# A helical minibinder on the β-sheet of NapD

The only phenylalanine in the chaperone NapD from Betaproteobacteria projects from a β-sheet, offering its ring to a partner. The same face carries valines, a leucine and a tyrosine, bordered by polar and charged side chains. A 67-residue minibinder lays two helices across it.

Target sequence: MAEVHITSAVAFVKPERAVAIAADIVRRGLADVPQADDASGRLVVLIEKPSTGDVLDTIDAIRALNGVLAIHLVYQHVEDESVLAEDHS

Starting binder: SPERIRRFARHLAEQFAEEARRLLAEKAPEIAGLSDEERRRVYEEILSDIATAMVHHFRRYIERFFQ

A model of the two together, with the target as the first chain:
Amino acid sequence: MAEVHITSAVAFVKPERAVAIAADIVRRGLADVPQADDASGRLVVLIEKPSTGDVLDTIDAIRALNGVLAIHLVYQHVEDESVLAEDHS
Amino acid sequence: SPERIRRFARHLAEQFAEEARRLLAEKAPEIAGLSDEERRRVYEEILSDIATAMVHHFRRYIERFFQ
């Protein structure tokens, strides 16, 4: 019965805040930040949440962090079935 | 698998960020004179435009991926 919403987004941030923002996102459990380009102030974020509402709340929380100028969803994949979570191989 | 989907989502976001960088470079003179609020709007418009343009490209890629 659980859905998996795998979402990626791109954030533009103030370059001097990029390392701190990325750390804050991960520490708060909002998303993973697999790529941070602090020279240009661009972050790639991966958001995994159980609903669209949770994903949107996460994006809003990131947008509200000090130094975040913009954030936009790039890719969203929703699995209607929890069967994928049972396959551990 | 969730890990394969995660890698795919990351890859698309990296491509998205690269395209956004290219468009921002083209618009750099226009952005330089804008307030922070106007810059935020321009960034959001650029990202939205890329998302719209890439819907057709993503659909073809997704079709190949699932075949």

Every structure described here, and every gain, loss or lack of change in binding, is computed rather than measured. Each mutant is compared with the template, the best design so far. Residues belong to the binder unless attributed to NapD or the target.

## Both helices against the sheet

The mutant F8W+E14Y+F16Q is predicted to bind worse than the starting design and is set aside. In the template's first helix, Phe8 rests on NapD Tyr75, Glu14 on NapD Gln35, and Phe16 on NapD Val10 and Val74. A polar glutamine plausibly suits those valines poorly, but the mutant cannot be placed reliably, so its contacts are unknown.

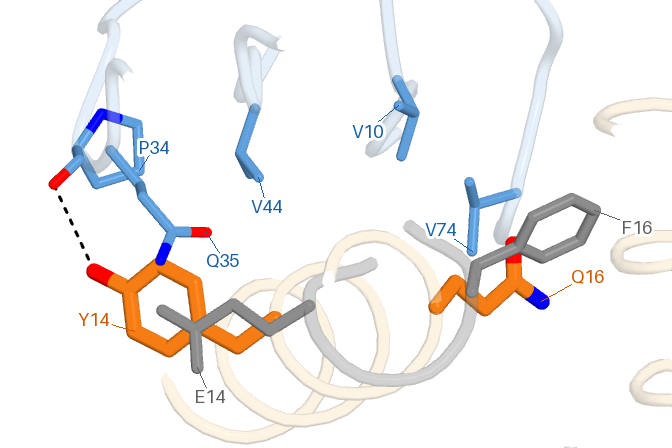
E14Y and F16Q near NapD Val10, Gln35 and Val74, with old side chains gray, new ones orange and target residues blue. Only one of the repeated predictions is pictured each time, with dashes for its possible hydrogen bonds; only those that persist from model to model count as bonds in the text.

With A9L+R21Y, predicted binding is also worse, and the template stays. Ala9 lies close against the sheet, with a backbone hydrogen bond to target Ser8, while Arg21 sits beside the like-charged target Arg42. Leucine may be too large for the alanine's place, although there is no dependable model of this complex to confirm it.

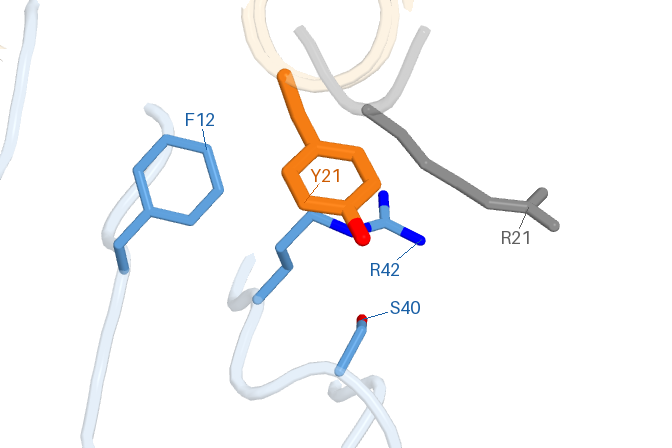
R21Y laid onto the template's pose, near NapD Phe12, Ser40 and Arg42.

F8L+E44D is predicted to bind worse and is dropped. It removes the ring that meets target Tyr75 and shortens the second-helix glutamate that touches target Ala70. Either side chain might now fall short of its partner, but the binding arrangement is again uncertain.

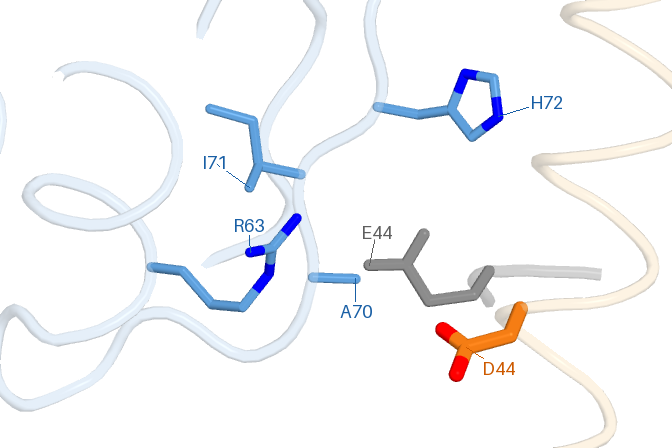
E44D laid onto the template's pose, near NapD Arg63, Ala70 and His72.

## The charged rim

The mutant P2R+R21E is predicted to bind better and becomes the template. Where Pro2 only grazes the target, Arg2 reaches NapD Val4 and forms a salt bridge with NapD Glu48. Glu21 replaces the like-charge encounter with target Arg42 by a salt bridge, hydrogen-bonds to target Ser40 and lies against target Phe12. Pairing opposite charges seems to outweigh Glu21's nearness to target Asp37, though neither substitution is tested alone.

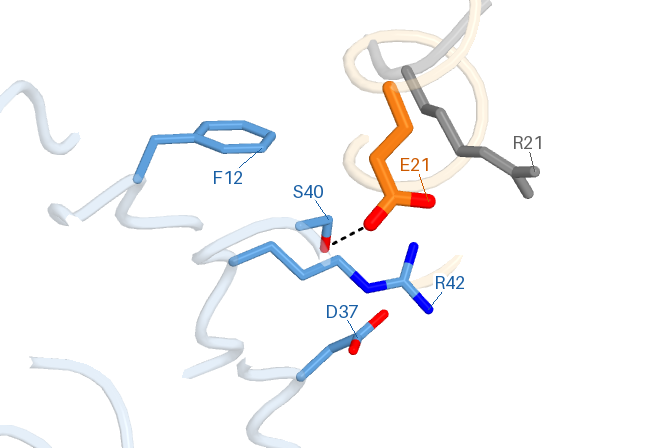
R21E among NapD Phe12, Asp37, Ser40 and Arg42.

For I5L+E21R+F66V the prediction is worse binding, so the template stands. Leu5 keeps the isoleucine's contacts with target Ile6 and His77, and Val66 just brushes that histidine, where Phe66 has no stable partner. Arg21 gives up the salt bridge and hydrogen bond and again faces the positive charge of target Arg42. That reversal is the likeliest cause.

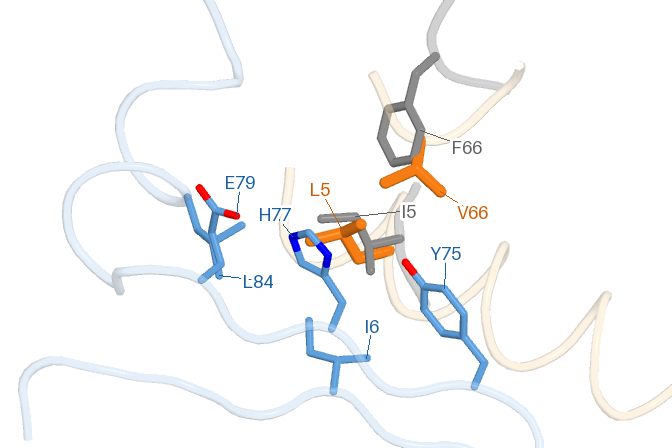
I5L and F66V near NapD Ile6, Tyr75 and His77.

## The body of the second helix

I50L+H56P is predicted to bind better, and both substitutions are carried forward. Neither position touches NapD consistently, before or after. Elsewhere, Phe66 settles against target His77 and Ala13 loses touch with target Val44. Proline usually bends or breaks a helix and might reposition this one, but the contacts do not clearly explain the gain.

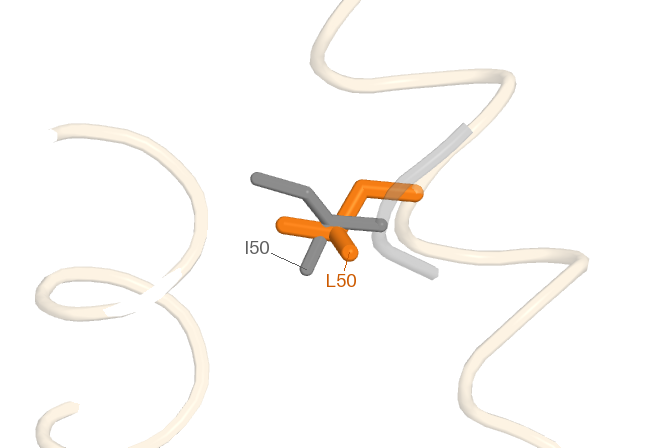
I50L, with no target residue close enough to be drawn.

## The aromatic side chains of the sheet

The mutant F8L+A20K+F66Q is predicted to bind far worse and is not kept. Leu8 still meets target Tyr75, and Lys20, like the alanine before it, meets target Phe12, but Gln66 lets go of target His77. New hydrogen bonds, including those from Arg40 to the backbone of target Val68 and Leu69, evidently do not compensate. Lost aromatic surface and a long, charged side chain in an alanine's place may both contribute.

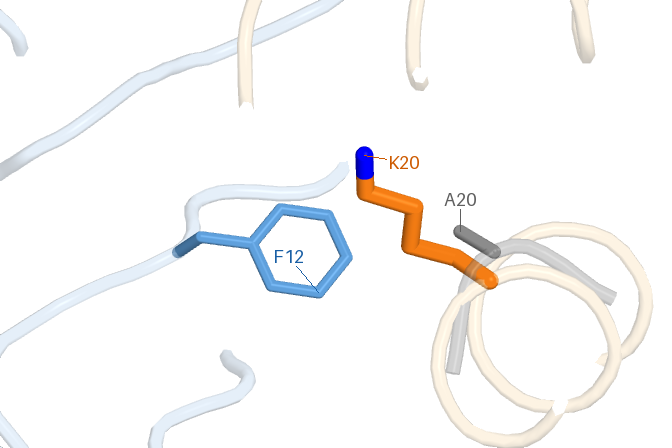
A20K beside NapD Phe12.

Worse binding is predicted for F8D+R10F+F66M, leaving the template unchanged. Asp8 abandons target Tyr75, and Met66 abandons target His77. Phe10 keeps the arginine's contact with target Pro34 but trades target Leu46 for target Gln35 and Val44. A short carboxylate is a poor replacement for a ring against tyrosine, which may account for part of the loss.

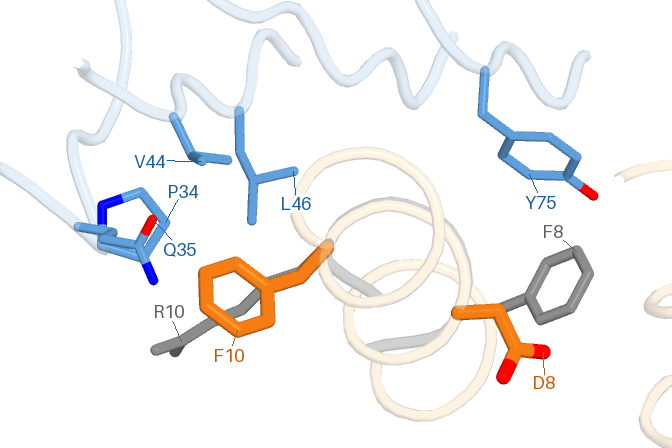
R10F and F8D near NapD Pro34, Gln35, Val44, Leu46 and Tyr75.

## The inner face of the first helix

R6H+R10V is predicted to bind about as well as the template, which is retained. Arg6 forms salt bridges with target Asp32 and Glu48; His6 instead hydrogen-bonds to that glutamate and leans on target Ile6 and Leu46. Val10 preserves the contacts with target Pro34 and Leu46, suggesting that this spot needs no charge. Added packing may offset the lost ion pairs.

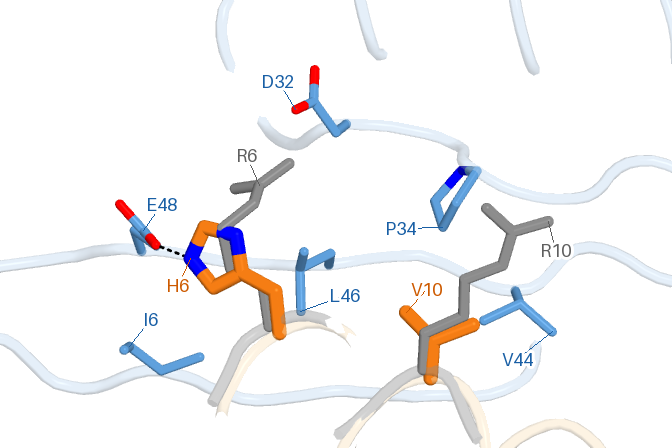
R6H and R10V near NapD Ile6, Asp32, Pro34, Leu46 and Glu48.

With R2Y+L12Y, predicted binding is essentially unchanged, and neither substitution is adopted. Tyr2 exchanges the salt bridge to target Glu48 for a hydrogen bond and lies against target Ile6 and Leu84. Tyr12 keeps the leucine's contact with target Tyr75 and adds target Val74, while Ala13 and Phe58 lose that valine. The packing appears to be redistributed without net benefit.

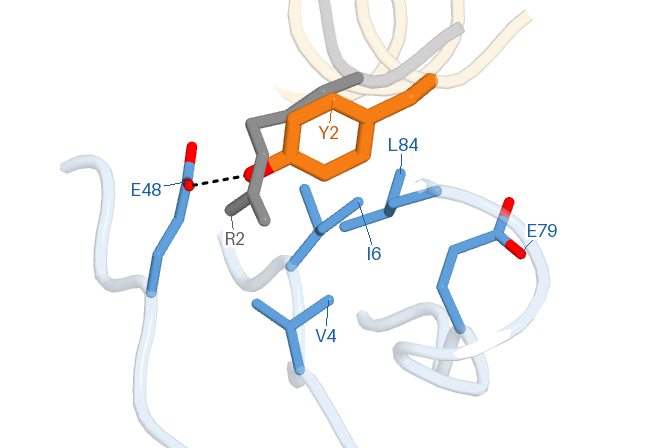
R2Y near NapD Val4, Ile6, Glu48 and Leu84.

The mutant R10I+A17G+Y61E is predicted to bind far better and becomes the template. Ile10 covers target Pro34 and Leu46 as arginine does, but with a wholly nonpolar side chain. Gly17 only skims target Val10 and Arg42, on which Ala17 rests, and position 61 stays clear of NapD. Along the helix, Arg2 gains target Ile6 while losing its bridge to target Glu48, Arg6 gains target Leu46, and Ala13 regains target Val44. The helix may be seating more closely, but no single substitution can be credited.

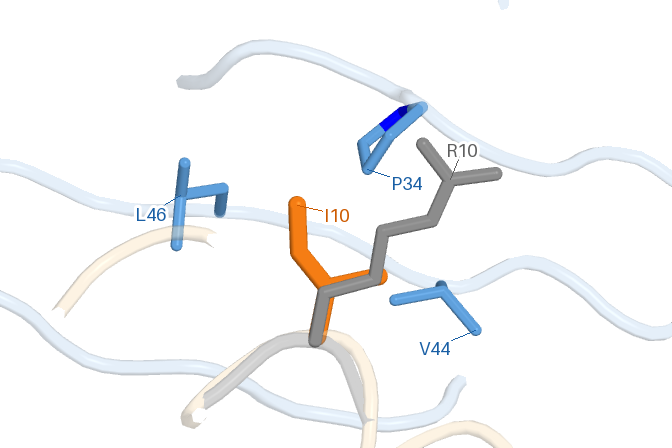
R10I beside NapD Pro34, Val44 and Leu46.

## Around the target's phenylalanine

D36N+L47R is predicted to bind far worse and is discarded. Asn36 still touches target Lys14 but cannot keep the aspartate's salt bridge to it. Arg47 retains the leucine's contact with target His72 but leaves target Phe12, as do Glu21 and Leu24. The broken ion pair and the uncovered ring are both plausible causes.

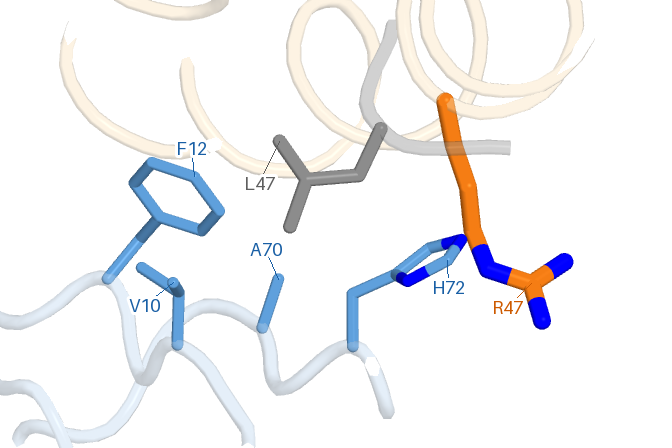
L47R near NapD Val10, Phe12, Ala70 and His72.

## The middle of the sheet and its flanks

For R6W+A13H+R40T, binding is predicted to be far worse, and the template holds. In the template, Arg6 pairs with target Glu48, Ala13 fits against target Val44 and Val74, and Arg40 lies on target Leu69. Histidine could crowd the space that alanine fills, but without a trustworthy model of the mutant complex this remains conjecture.

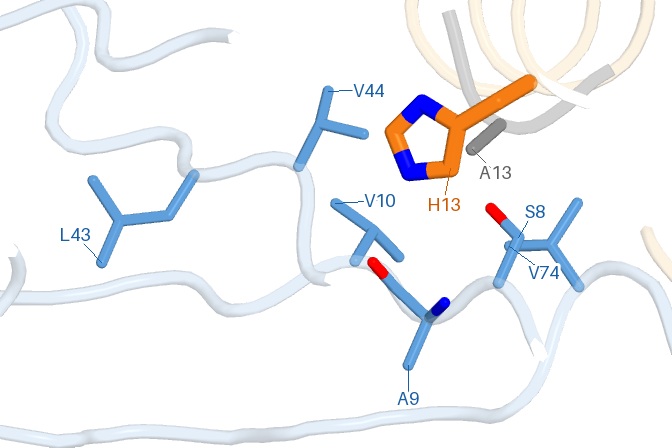
A13H near NapD Ser8, Val10, Val44 and Val74.

I5V+E14I makes little difference to predicted binding and is not carried forward. The shorter Val5 still reaches target Ile6 and His77. Ile14 stays against target Gln35 without the glutamate's hydrogen bond, which suggests that this bond is dispensable.

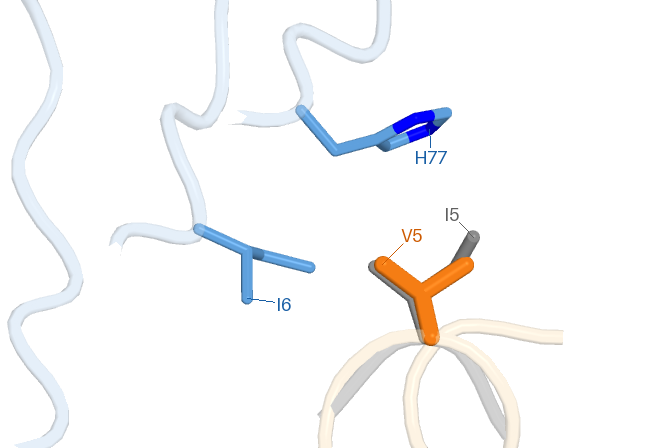
I5V beside NapD Ile6 and His77.

The mutant E18F+I62V is predicted to bind much like the template, which remains in place. Phe18 lies against target Arg42, which Glu18 hardly reaches, and Val62 keeps the isoleucine's contact with target Tyr75. An extra contact at the rim apparently need not bring a gain.

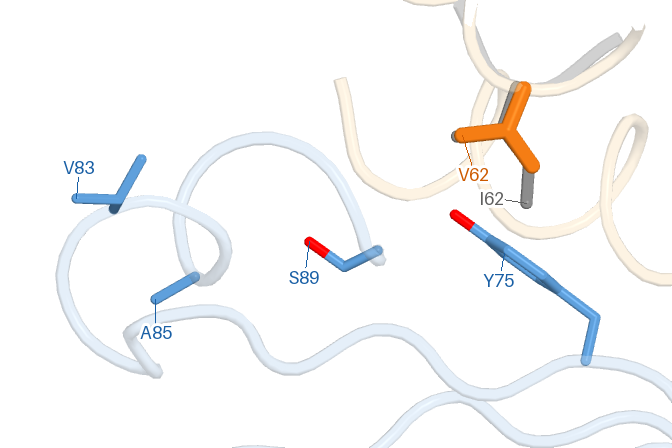
I62V near NapD Tyr75, Val83 and Ala85.

R6H+L12I+F16M is predicted to bind far worse and is set aside. His6 again swaps the salt bridge with target Glu48 for a hydrogen bond. Ile12 touches target Val74 as well as target Tyr75, Met16 keeps the phenylalanine's partners, target Val10, His72 and Val74, and Ile10 loses target Leu46. These contacts hardly explain so large a drop. Since R6H is tolerated in an earlier mutant, suspicion falls on the β-branched isoleucine or the flexible methionine, though the template has changed in between.

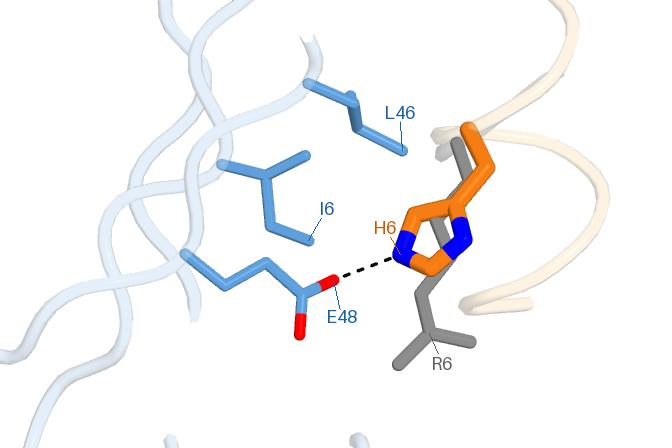
R6H beside NapD Ile6, Leu46 and Glu48.

## The interface as a whole

The best design carries P2R+R10I+A17G+R21E+I50L+H56P+Y61E. It is predicted to bind far better than the starting binder, and its interface is modelled with confidence.

Final binder: SRERIRRFAIHLAEQFGEEAERLLAEKAPEIAGLSDEERRRVYEEILSDLATAMVPHFRREIERFFQ

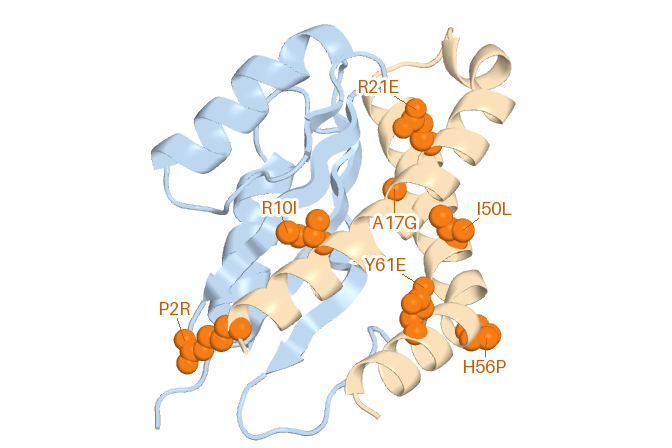
The final complex, with NapD pale blue, the binder pale orange and the side chains that differ from the start as orange spheres.

The predictions favor a binder with small residues where its first helix lies against the sheet: Ala9 at target Ser8, Ala13 over target Val44 and Val74, and Gly17 a turn further on. Around these they favor larger nonpolar side chains, with Phe8 and Leu12 on target Tyr75, Ile10 on target Pro34 and Leu46, Phe16 over target Val10 and Val74, and Phe66 on target His77. Ala20, Leu24, Tyr43 and Leu47 keep target Phe12 covered.

At the rim, the favored designs match charges, setting Glu21 against target Arg42, Asp36 against target Lys14, and Arg2 and Arg6 against target Glu79 and Glu48, respectively. Positions 2, 5, 14, 18 and 62 appear to allow some variation. Because the substitutions come in groups, each preference is an inference, but the predictions argue against bulk at positions 9 and 13, positive charge at 20, 21 and 47, and removal of the rings at 8, 16 and 66.